The surface this nanobody covers on its target, a PqqD family protein from Candidatus Altarchaeota, combines largely hydrophobic helix faces with a strand and some charged loop residues.

Target sequence: MICPKAKGINKKSTGFKPVLVNDNEKAFIVDPKVFIVWSLCNGKNTIDDIRHKLEHKLGLGKKERIDVNILDVLSSLERIGLIEDQKLPAAT

Starting nanobody (VHH): QVQLQESGGGLVQPGGSLRLSCAASGTIFALDTMGWYRQAPGKERELVASIDFLNRTKYAESVEGRFTISRDNVKNTLYLQMNSLKPEDTAMYYCRDETNGSWGQGTQVTVSS

Here is the predicted structure of the unmutated complex.
Amino acid sequence: MICPKAKGINKKSTGFKPVLVNDNEKAFIVDPKVFIVWSLCNGKNTIDDIRHKLEHKLGLGKKERIDVNILDVLSSLERIGLIEDQKLPAAT
Amino acid sequence: QVQLQESGGGLVQPGGSLRLSCAASGTIFALDTMGWYRQAPGKERELVASIDFLNRTKYAESVEGRFTISRDNVKNTLYLQMNSLKPEDTAMYYCRDETNGSWGQGTQVTVSS
């Protein structure tokens, strides 16, 4: 997984929890921080780009490094059809 | 149809330890915020500990330093390590998927001599 790209749509929620719907019309309630990760999957950000941007958005300092579980998050999103892997960044 | 199954409860003497487990299915466990709650007889259900998908944890003041929440995303299992148990820790303990709002059926912990 090099530059993940988000799939599906954000269904406007009436509560605090975002809802993402994949291309098979299956809906998933997701943690707001998972929604941030999904939103960062633009086909151009690498995994390291996503990690650093998430750390910045969450206000994590040098001692609160996000560990290897970002790959687990991305793999889980891919499994449920909410991202797709792009081996190379999208051209132009 | 999140399903949560707790285990590991039982009878233990004061000062003892127990480890609770919660097996999750019907959800993508690695994406969820998970929590342990407890309810003692005659009391309201209270949060004991929570852990988010980034492994950031929160604890009730009454258990901080004695209990440790953890998760295993490979096994889809949530844990609560309970050390230095006291009679006031006696309660039904519940696993909750905070993201989906789902509850397990509970496991009894009894701390008694």

Numbering runs sequentially along each chain, not by an antibody scheme. Nothing here is measured: structures and outcomes alike come from a prediction model. Each round makes substitutions in the baseline, the best nanobody so far, which stays unchanged unless a variant is predicted to beat it.

## Round 1

Problem: The binder's Ile28 packs on target Ile80, its Leu31 on target Val34, Val73, Ser76 and Leu77, and its Leu54 on target Ile66. Is predicted binding tighter, looser or the same with p.Ile28His + p.Leu31Ile + p.Leu54Asn?

Solution: Looser, with no reliable pose. Two hydrophobic contacts turn polar and a third changes shape, so any could be responsible.

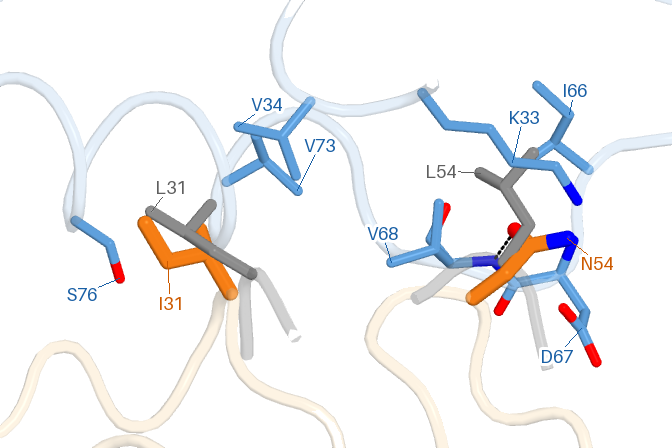
The p.Leu31Ile + p.Leu54Asn sites near target Val34, Ile66 and Val73, with old side chains gray, new ones orange and target residues blue. In every panel, a dashed line is a polar contact in that particular model; a bond that most other predictions lack is treated as absent in the text.

## Round 2

Problem: Binder Thr99 in CDR3 packs on the target's strand residues Ile29 and Val30, and its backbone hydrogen-bonds to target Lys17. Would p.Thr99Asn be predicted to mature affinity?

Solution: No, predicted affinity erodes, and the docking becomes uncertain. Losing threonine's methyl group may weaken strand packing in this setting.

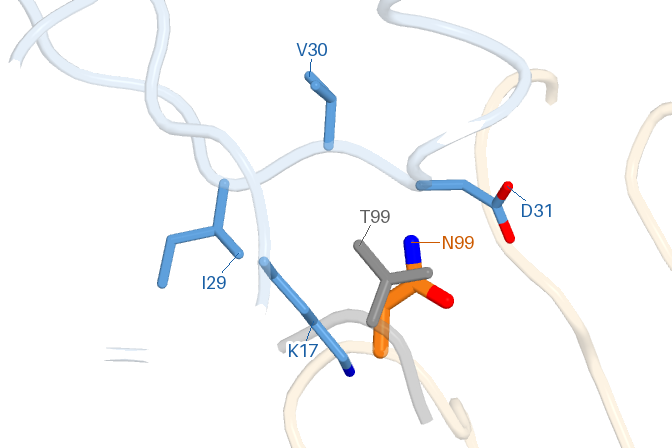
p.Thr99Asn beside target Lys17, Ile29 and Val30.

## Round 3

Problem: Binder Asn100 grazes target Lys17 and Ile29. Can you tell whether p.Asn100Ala improves predicted affinity?

Solution: Predicted affinity holds steady. Alanine brushes only Lys17, and binder Thr99 loses its packing on Ile29. The amide seems dispensable.

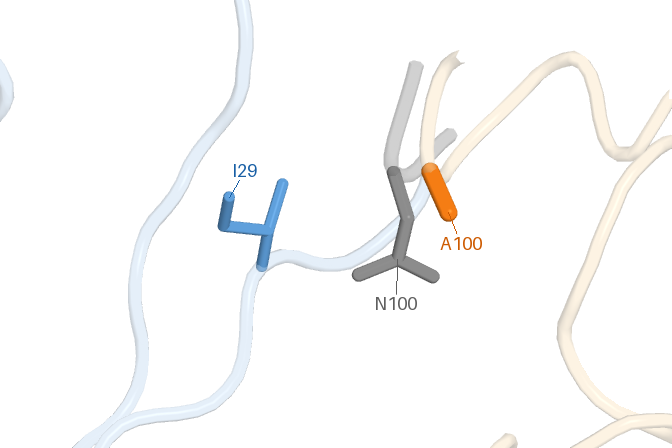
p.Asn100Ala beside target Ile29.

## Round 4

Problem: Binder Ile28, Leu31 and Leu54 pack on the target's helices. Would dropping p.Ile28Val + p.Leu31Glu + p.Leu54Pro from the panel mean missing a better predicted binder?

Solution: No, predicted binding declines, and no convincing complex emerges. Burying glutamate among the target's valines is probably costly, though the other substitutions also trim hydrophobic surface.

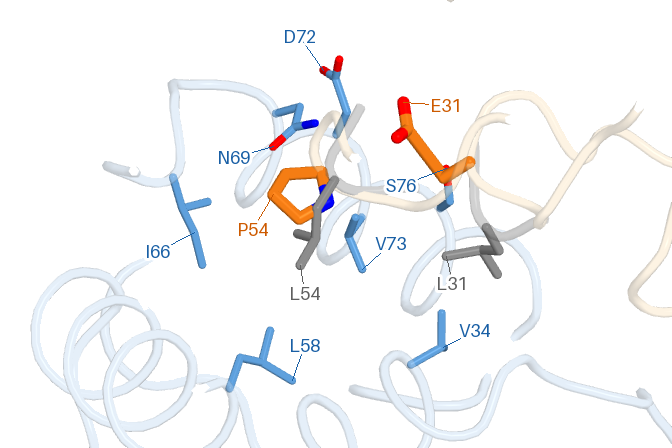
p.Leu31Glu + p.Leu54Pro, overlaid on the baseline pose near target Val34, Ile66 and Val73.

## Round 5

Problem: Binder Thr33 hydrogen-bonds to target Asp31, Phe53 packs on target Asp31, Lys33, Val34 and Val73, and Arg56 sits near the like-charged target Lys33. What is the predicted verdict on p.Thr33Asp + p.Phe53Gly + p.Arg56Ile?

Solution: Looser, without a trustworthy pose. Removing the ring and placing an acid beside target Asp31 may both hurt.

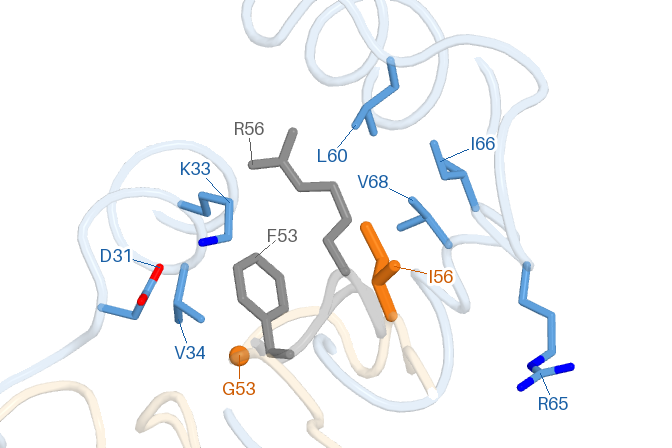
p.Phe53Gly + p.Arg56Ile near target Asp31, Lys33 and Val34.

## Round 6

Problem: Binder Asn55 skims target Asp67 and Asn69, Arg56 lies near target Lys33, and Asn100 skims target Lys17 and Ile29. Does p.Asn55Phe + p.Arg56Glu + p.Asn100Asp count as affinity-maturing in the model?

Solution: No, predicted affinity stays flat. Phe55 packs on target Asn69 and hydrogen-bonds through its backbone to target Arg65, Glu56 forms a salt bridge with Lys33, and Asp100 has no stable partner. Exposed salt bridges often gain little, since both charges must shed water.

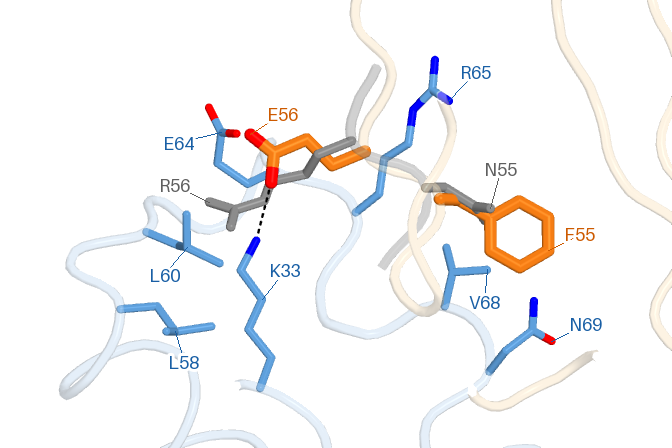
p.Asn55Phe + p.Arg56Glu near target Lys33, Arg65 and Asn69.

## Round 7

Problem: Binder Leu31 nestles among target Val34, Val73, Ser76 and Leu77. Does p.Leu31Phe improve predicted affinity?

Solution: No, predicted affinity drops, and the model cannot settle on a pose. The pocket probably selects for shape as well as hydrophobicity, leaving too little room for a ring.

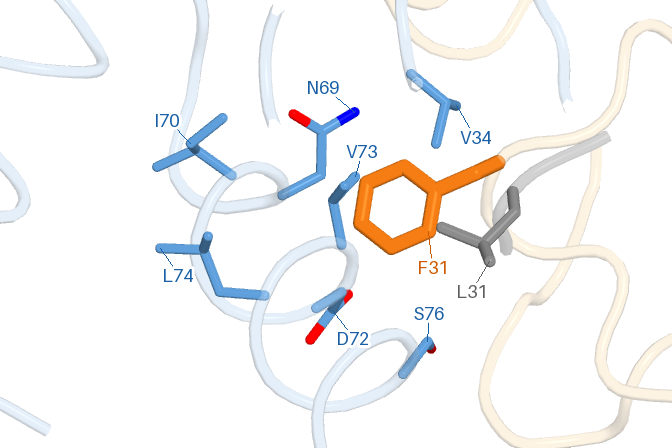
p.Leu31Phe, overlaid on the baseline pose near target Val34, Val73 and Ser76.

## Round 8

Problem: Binder Ala30 lightly touches target Ser76. If p.Ala30Ser is left out, is a better predicted binder lost?

Solution: No, it is predicted to bind about the same. Serine hydrogen-bonds to Ser76, but may simply replace a bond to water.

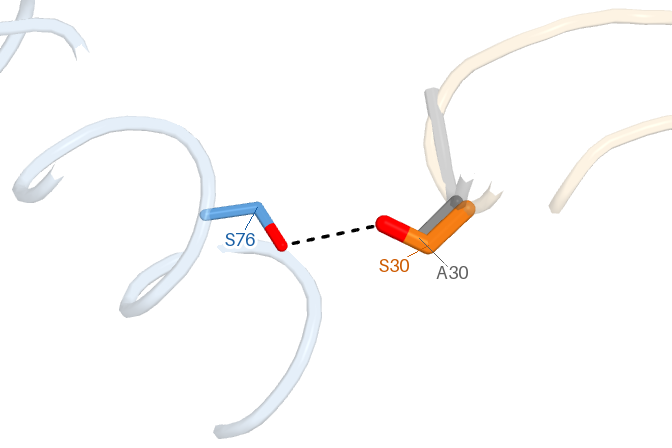
p.Ala30Ser beside target Ser76.

## Round 9

Problem: Binder Thr33 hydrogen-bonds to target Asp31, Met34 has no lasting target contact, and Asn55 brushes target Asp67 and Asn69. Give a predicted verdict on p.Thr33Gly + p.Met34Val + p.Asn55Asp.

Solution: Looser, with an unresolved binding mode. Glycine may slacken CDR1, and the new aspartate may repel target Asp67.

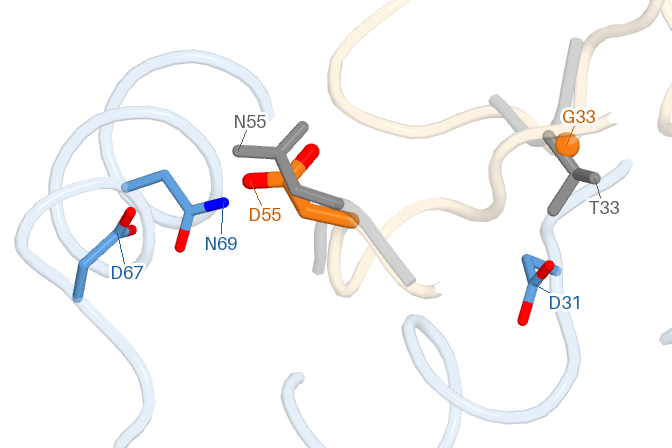
p.Thr33Gly + p.Asn55Asp, overlaid on the baseline pose near target Asp31, Asp67 and Asn69.

## Round 10

Problem: Binder Arg56 neighbors target Lys33, while Thr99 and, more lightly, Asn100 meet the target around Lys17 and Ile29. Is p.Arg56Ser + p.Thr99Tyr + p.Asn100Phe expected to mature affinity?

Solution: No, predicted affinity erodes, leaving no dependable pose. Two adjacent rings may crowd the strand, although neither is tested alone.

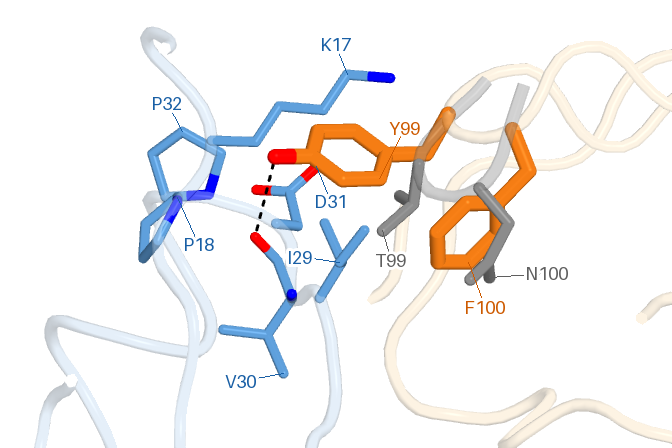
p.Thr99Tyr + p.Asn100Phe near target Lys17, Ile29 and Val30.

## Round 11

Problem: Binder Lys58 in CDR2 makes no consistent target contact. Would you expect p.Lys58Asn to improve affinity?

Solution: Predicted affinity is steady. Asparagine finds no partner either, suggesting that this position lies outside the interface.

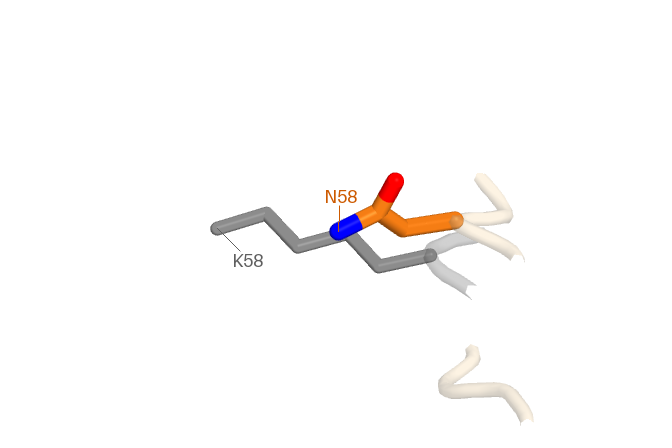
p.Lys58Asn, with no target residue close enough to draw.

## Round 12

Problem: Binder Asp52 forms a salt bridge with target Lys33, Arg56 lies near that lysine, and Phe53 packs on it and on target Asp31, Val34 and Val73. Would discarding p.Asp52Thr + p.Phe53Tyr + p.Arg56Val sacrifice a better predicted binder?

Solution: No, predicted binding declines, and the placement is doubtful. Plausible causes are the lost acid and a hydroxyl pushed toward hydrophobic surface.

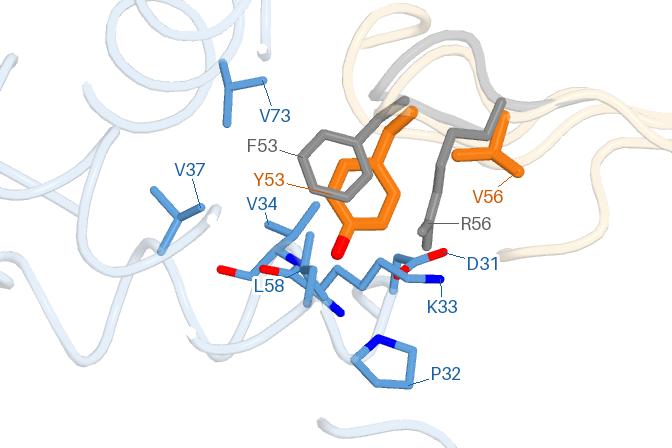
p.Phe53Tyr + p.Arg56Val, overlaid on the baseline pose near target Lys33, Val34 and Val73.

## Round 13

Problem: Binder Asp52 and Phe53 both engage target Lys33, and the backbone of Glu98 hydrogen-bonds to target Lys17. Is p.Asp52Tyr + p.Phe53Gly + p.Glu98Asp modelled as tighter, looser or the same?

Solution: Looser, with no credible pose. The salt-bridging acid and the Phe53 ring go together, and tyrosine next door apparently cannot compensate.

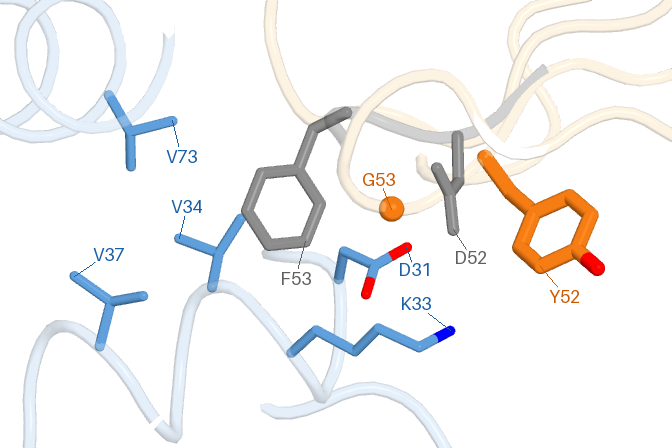
p.Asp52Tyr + p.Phe53Gly, overlaid on the baseline pose near target Asp31, Lys33 and Val34.

## Round 14

Problem: Binder Asp32 has no steady partner, Asn55 grazes target Asp67 and Asn69, and Thr99 contacts target Lys17, Ile29 and Val30. Is p.Asp32Ile + p.Asn55Pro + p.Thr99Asn predicted to mature affinity?

Solution: Yes, predicted affinity matures, and this becomes the baseline. Asn99 keeps the Lys17 bond, hydrogen-bonds to the backbone of target Val30 and packs on target Asp31. Ile32 brushes target Ile29 and Asp31, and Pro55 brushes Asp67.

Binder Leu31 gains packing on Val30 and a backbone-to-backbone bond with Asp31, binder Ala30 reaches target Asp72, and binder Phe53 leaves Asp31. Since p.Thr99Asn alone scores as a loss, context matters: perhaps removing an acid near Asp31 lets the loops settle closer.

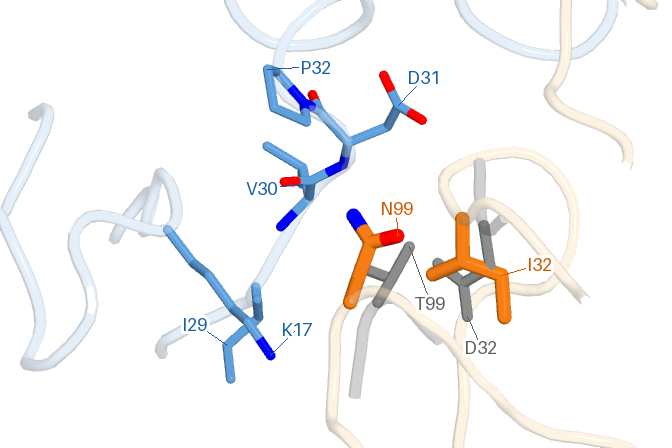
p.Asp32Ile + p.Thr99Asn near target Lys17, Ile29, Val30 and Asp31.

## Round 15

Problem: Binder Ala30 now packs on target Asp72. Does p.Ala30Ile raise predicted affinity?

Solution: Yes, predicted affinity improves, and Ile30 joins the baseline. It covers target Val73 as well as Asp72, probably burying hydrophobic surface that alanine and serine cannot reach.

CDR2 also shifts. Binder Phe53 trades target Val37 and Leu54 for packing and a backbone bond with target Asn69. The binder's own Leu54 gains target Leu60 but loses a backbone bond with target Val68.

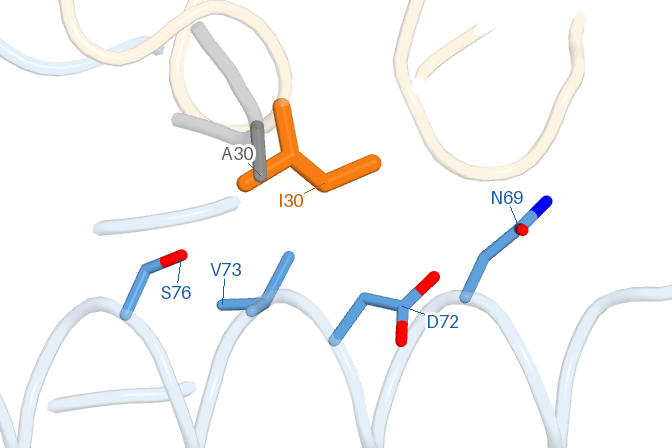
p.Ala30Ile beside target Asn69, Asp72 and Val73.

## Round 16

Problem: Binder Ile32 only skims target Asp31. Would omitting p.Ile32Thr mean overlooking a better predicted binder?

Solution: No, predicted binding declines. Threonine skims Asp31 too, so the direct contact explains little. Elsewhere, binder Phe53 swaps target Asn69 for target Leu54, Asn99 gains packing on target Val30, and CDR2 loses its contacts with target Lys63. Isoleucine may help by supporting the loop arrangement.

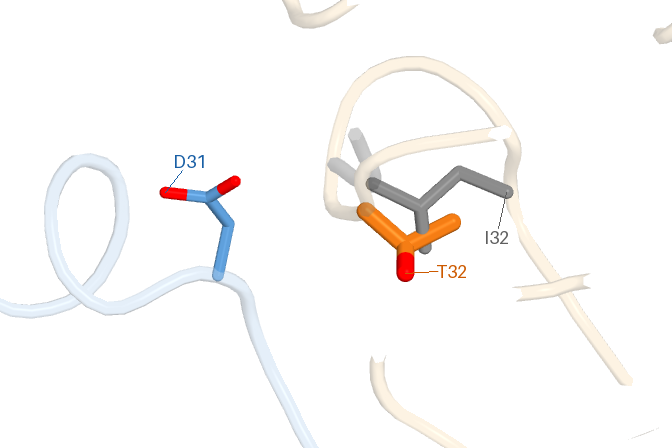
p.Ile32Thr beside target Asp31.

## Round 17

Problem: Binder Ile28 packs on target Phe28 and Ile80, Ile30 packs on target Asp72 and Val73, and Asn100 grazes target Lys17 and Ile29. What verdict does the model give p.Ile28Asn + p.Ile30Leu + p.Asn100Asp?

Solution: Far looser predicted binding, with no secure pose. A polar residue at 28 and altered branching at 30 may undo the helix packing, but the three effects cannot be separated.

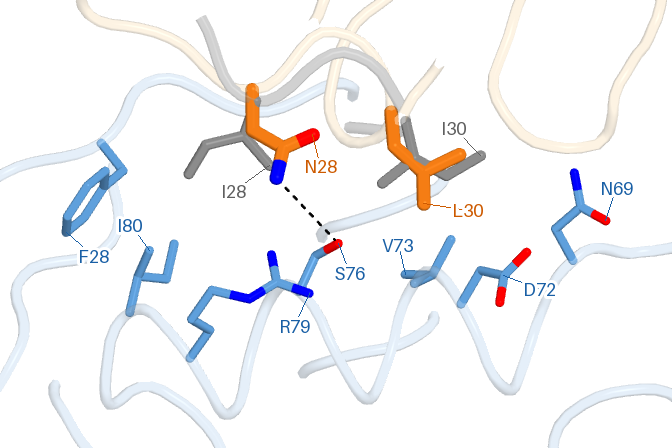
p.Ile28Asn + p.Ile30Leu near target Phe28, Asp72, Val73 and Ile80.

## Round 18

Problem: Binder Thr33 hydrogen-bonds to target Asp31, Met34 has no regular target contact, and Asn100 brushes target Lys17 and Ile29. Would p.Thr33Ser + p.Met34Ala + p.Asn100Ala be considered affinity-maturing in the prediction?

Solution: Yes, predicted affinity rises greatly, and all three enter the baseline. Ala100 packs on Ile29, Ser33 merely grazes Asp31, and Ala34 stays clear of the target. Binder Ile28, Ile30 and Phe53 gain packing on target Ser76, Asn69 and Leu54, respectively, while binder Leu54 loses target Lys63.

Smaller side chains may let the loops seat better. No single substitution earns the credit, and p.Asn100Ala alone is neutral in the starting design.

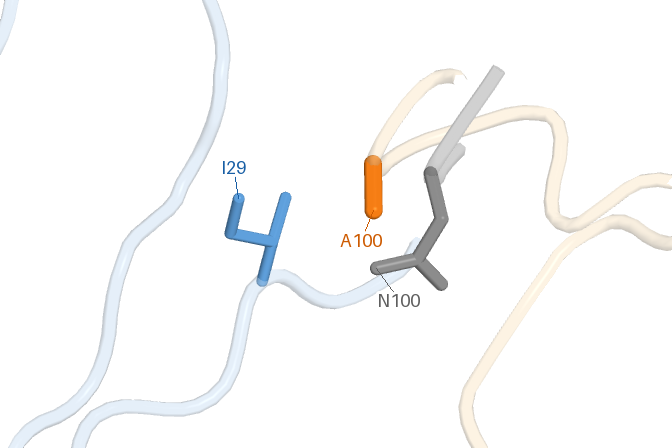
p.Asn100Ala beside target Ile29.

## Round 19

Problem: Binder Ala100 packs on target Ile29. Could you say whether p.Ala100Leu improves predicted affinity?

Solution: No, predicted affinity drops sharply. Leucine only brushes target Lys17 and Ile29, and binder Asn99 loses its packing on target Asp31. The bulkier side chain probably props CDR3 away from the strand.

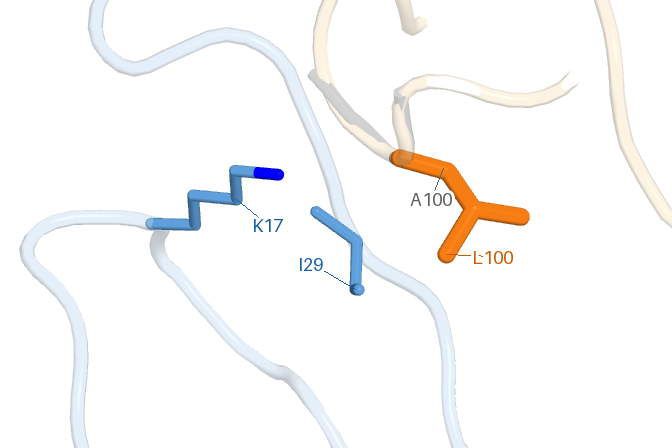
p.Ala100Leu beside target Lys17 and Ile29.

## What the target wants

The best design comes from round 18. It is predicted to bind far better than the start, through a confidently modelled interface, and carries p.Ala30Ile + p.Asp32Ile + p.Thr33Ser + p.Met34Ala + p.Asn55Pro + p.Thr99Asn + p.Asn100Ala.

Final nanobody: QVQLQESGGGLVQPGGSLRLSCAASGTIFILISAGWYRQAPGKERELVASIDFLPRTKYAESVEGRFTISRDNVKNTLYLQMNSLKPEDTAMYYCRDENAGSWGQGTQVTVSS

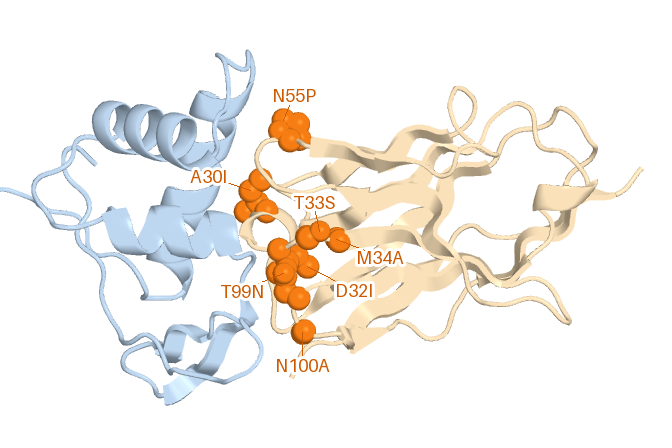
The final complex, with the target pale blue, the binder pale orange and side chains that differ from the start as orange spheres.

The predictions favor well-fitted aliphatic side chains in CDR1: Leu31 among target Val34, Val73, Ser76 and Leu77, Ile30 over target Asn69, Asp72 and Val73, and Ile28 against target Ser76. Isoleucine also outperforms threonine at binder position 32, despite little direct contact.

In CDR2, the favored designs keep Asp52 paired with target Lys33, the Phe53 ring against target Val34 and Val73, and Leu54 against target Ile66, though none of these is varied alone. At the strand, they favor compact residues: Ala100 on target Ile29 and, alongside the accompanying loop changes, Asn99 on target Val30 and Asp31. Small residues at binder positions 33 and 34 belong to the best combination.

The models argue against a ring at binder position 31, extra bulk at 100, and combinations that strip out the hydrophobic anchors. An added hydrogen bond or salt bridge at the rim is no guarantee of better predicted binding.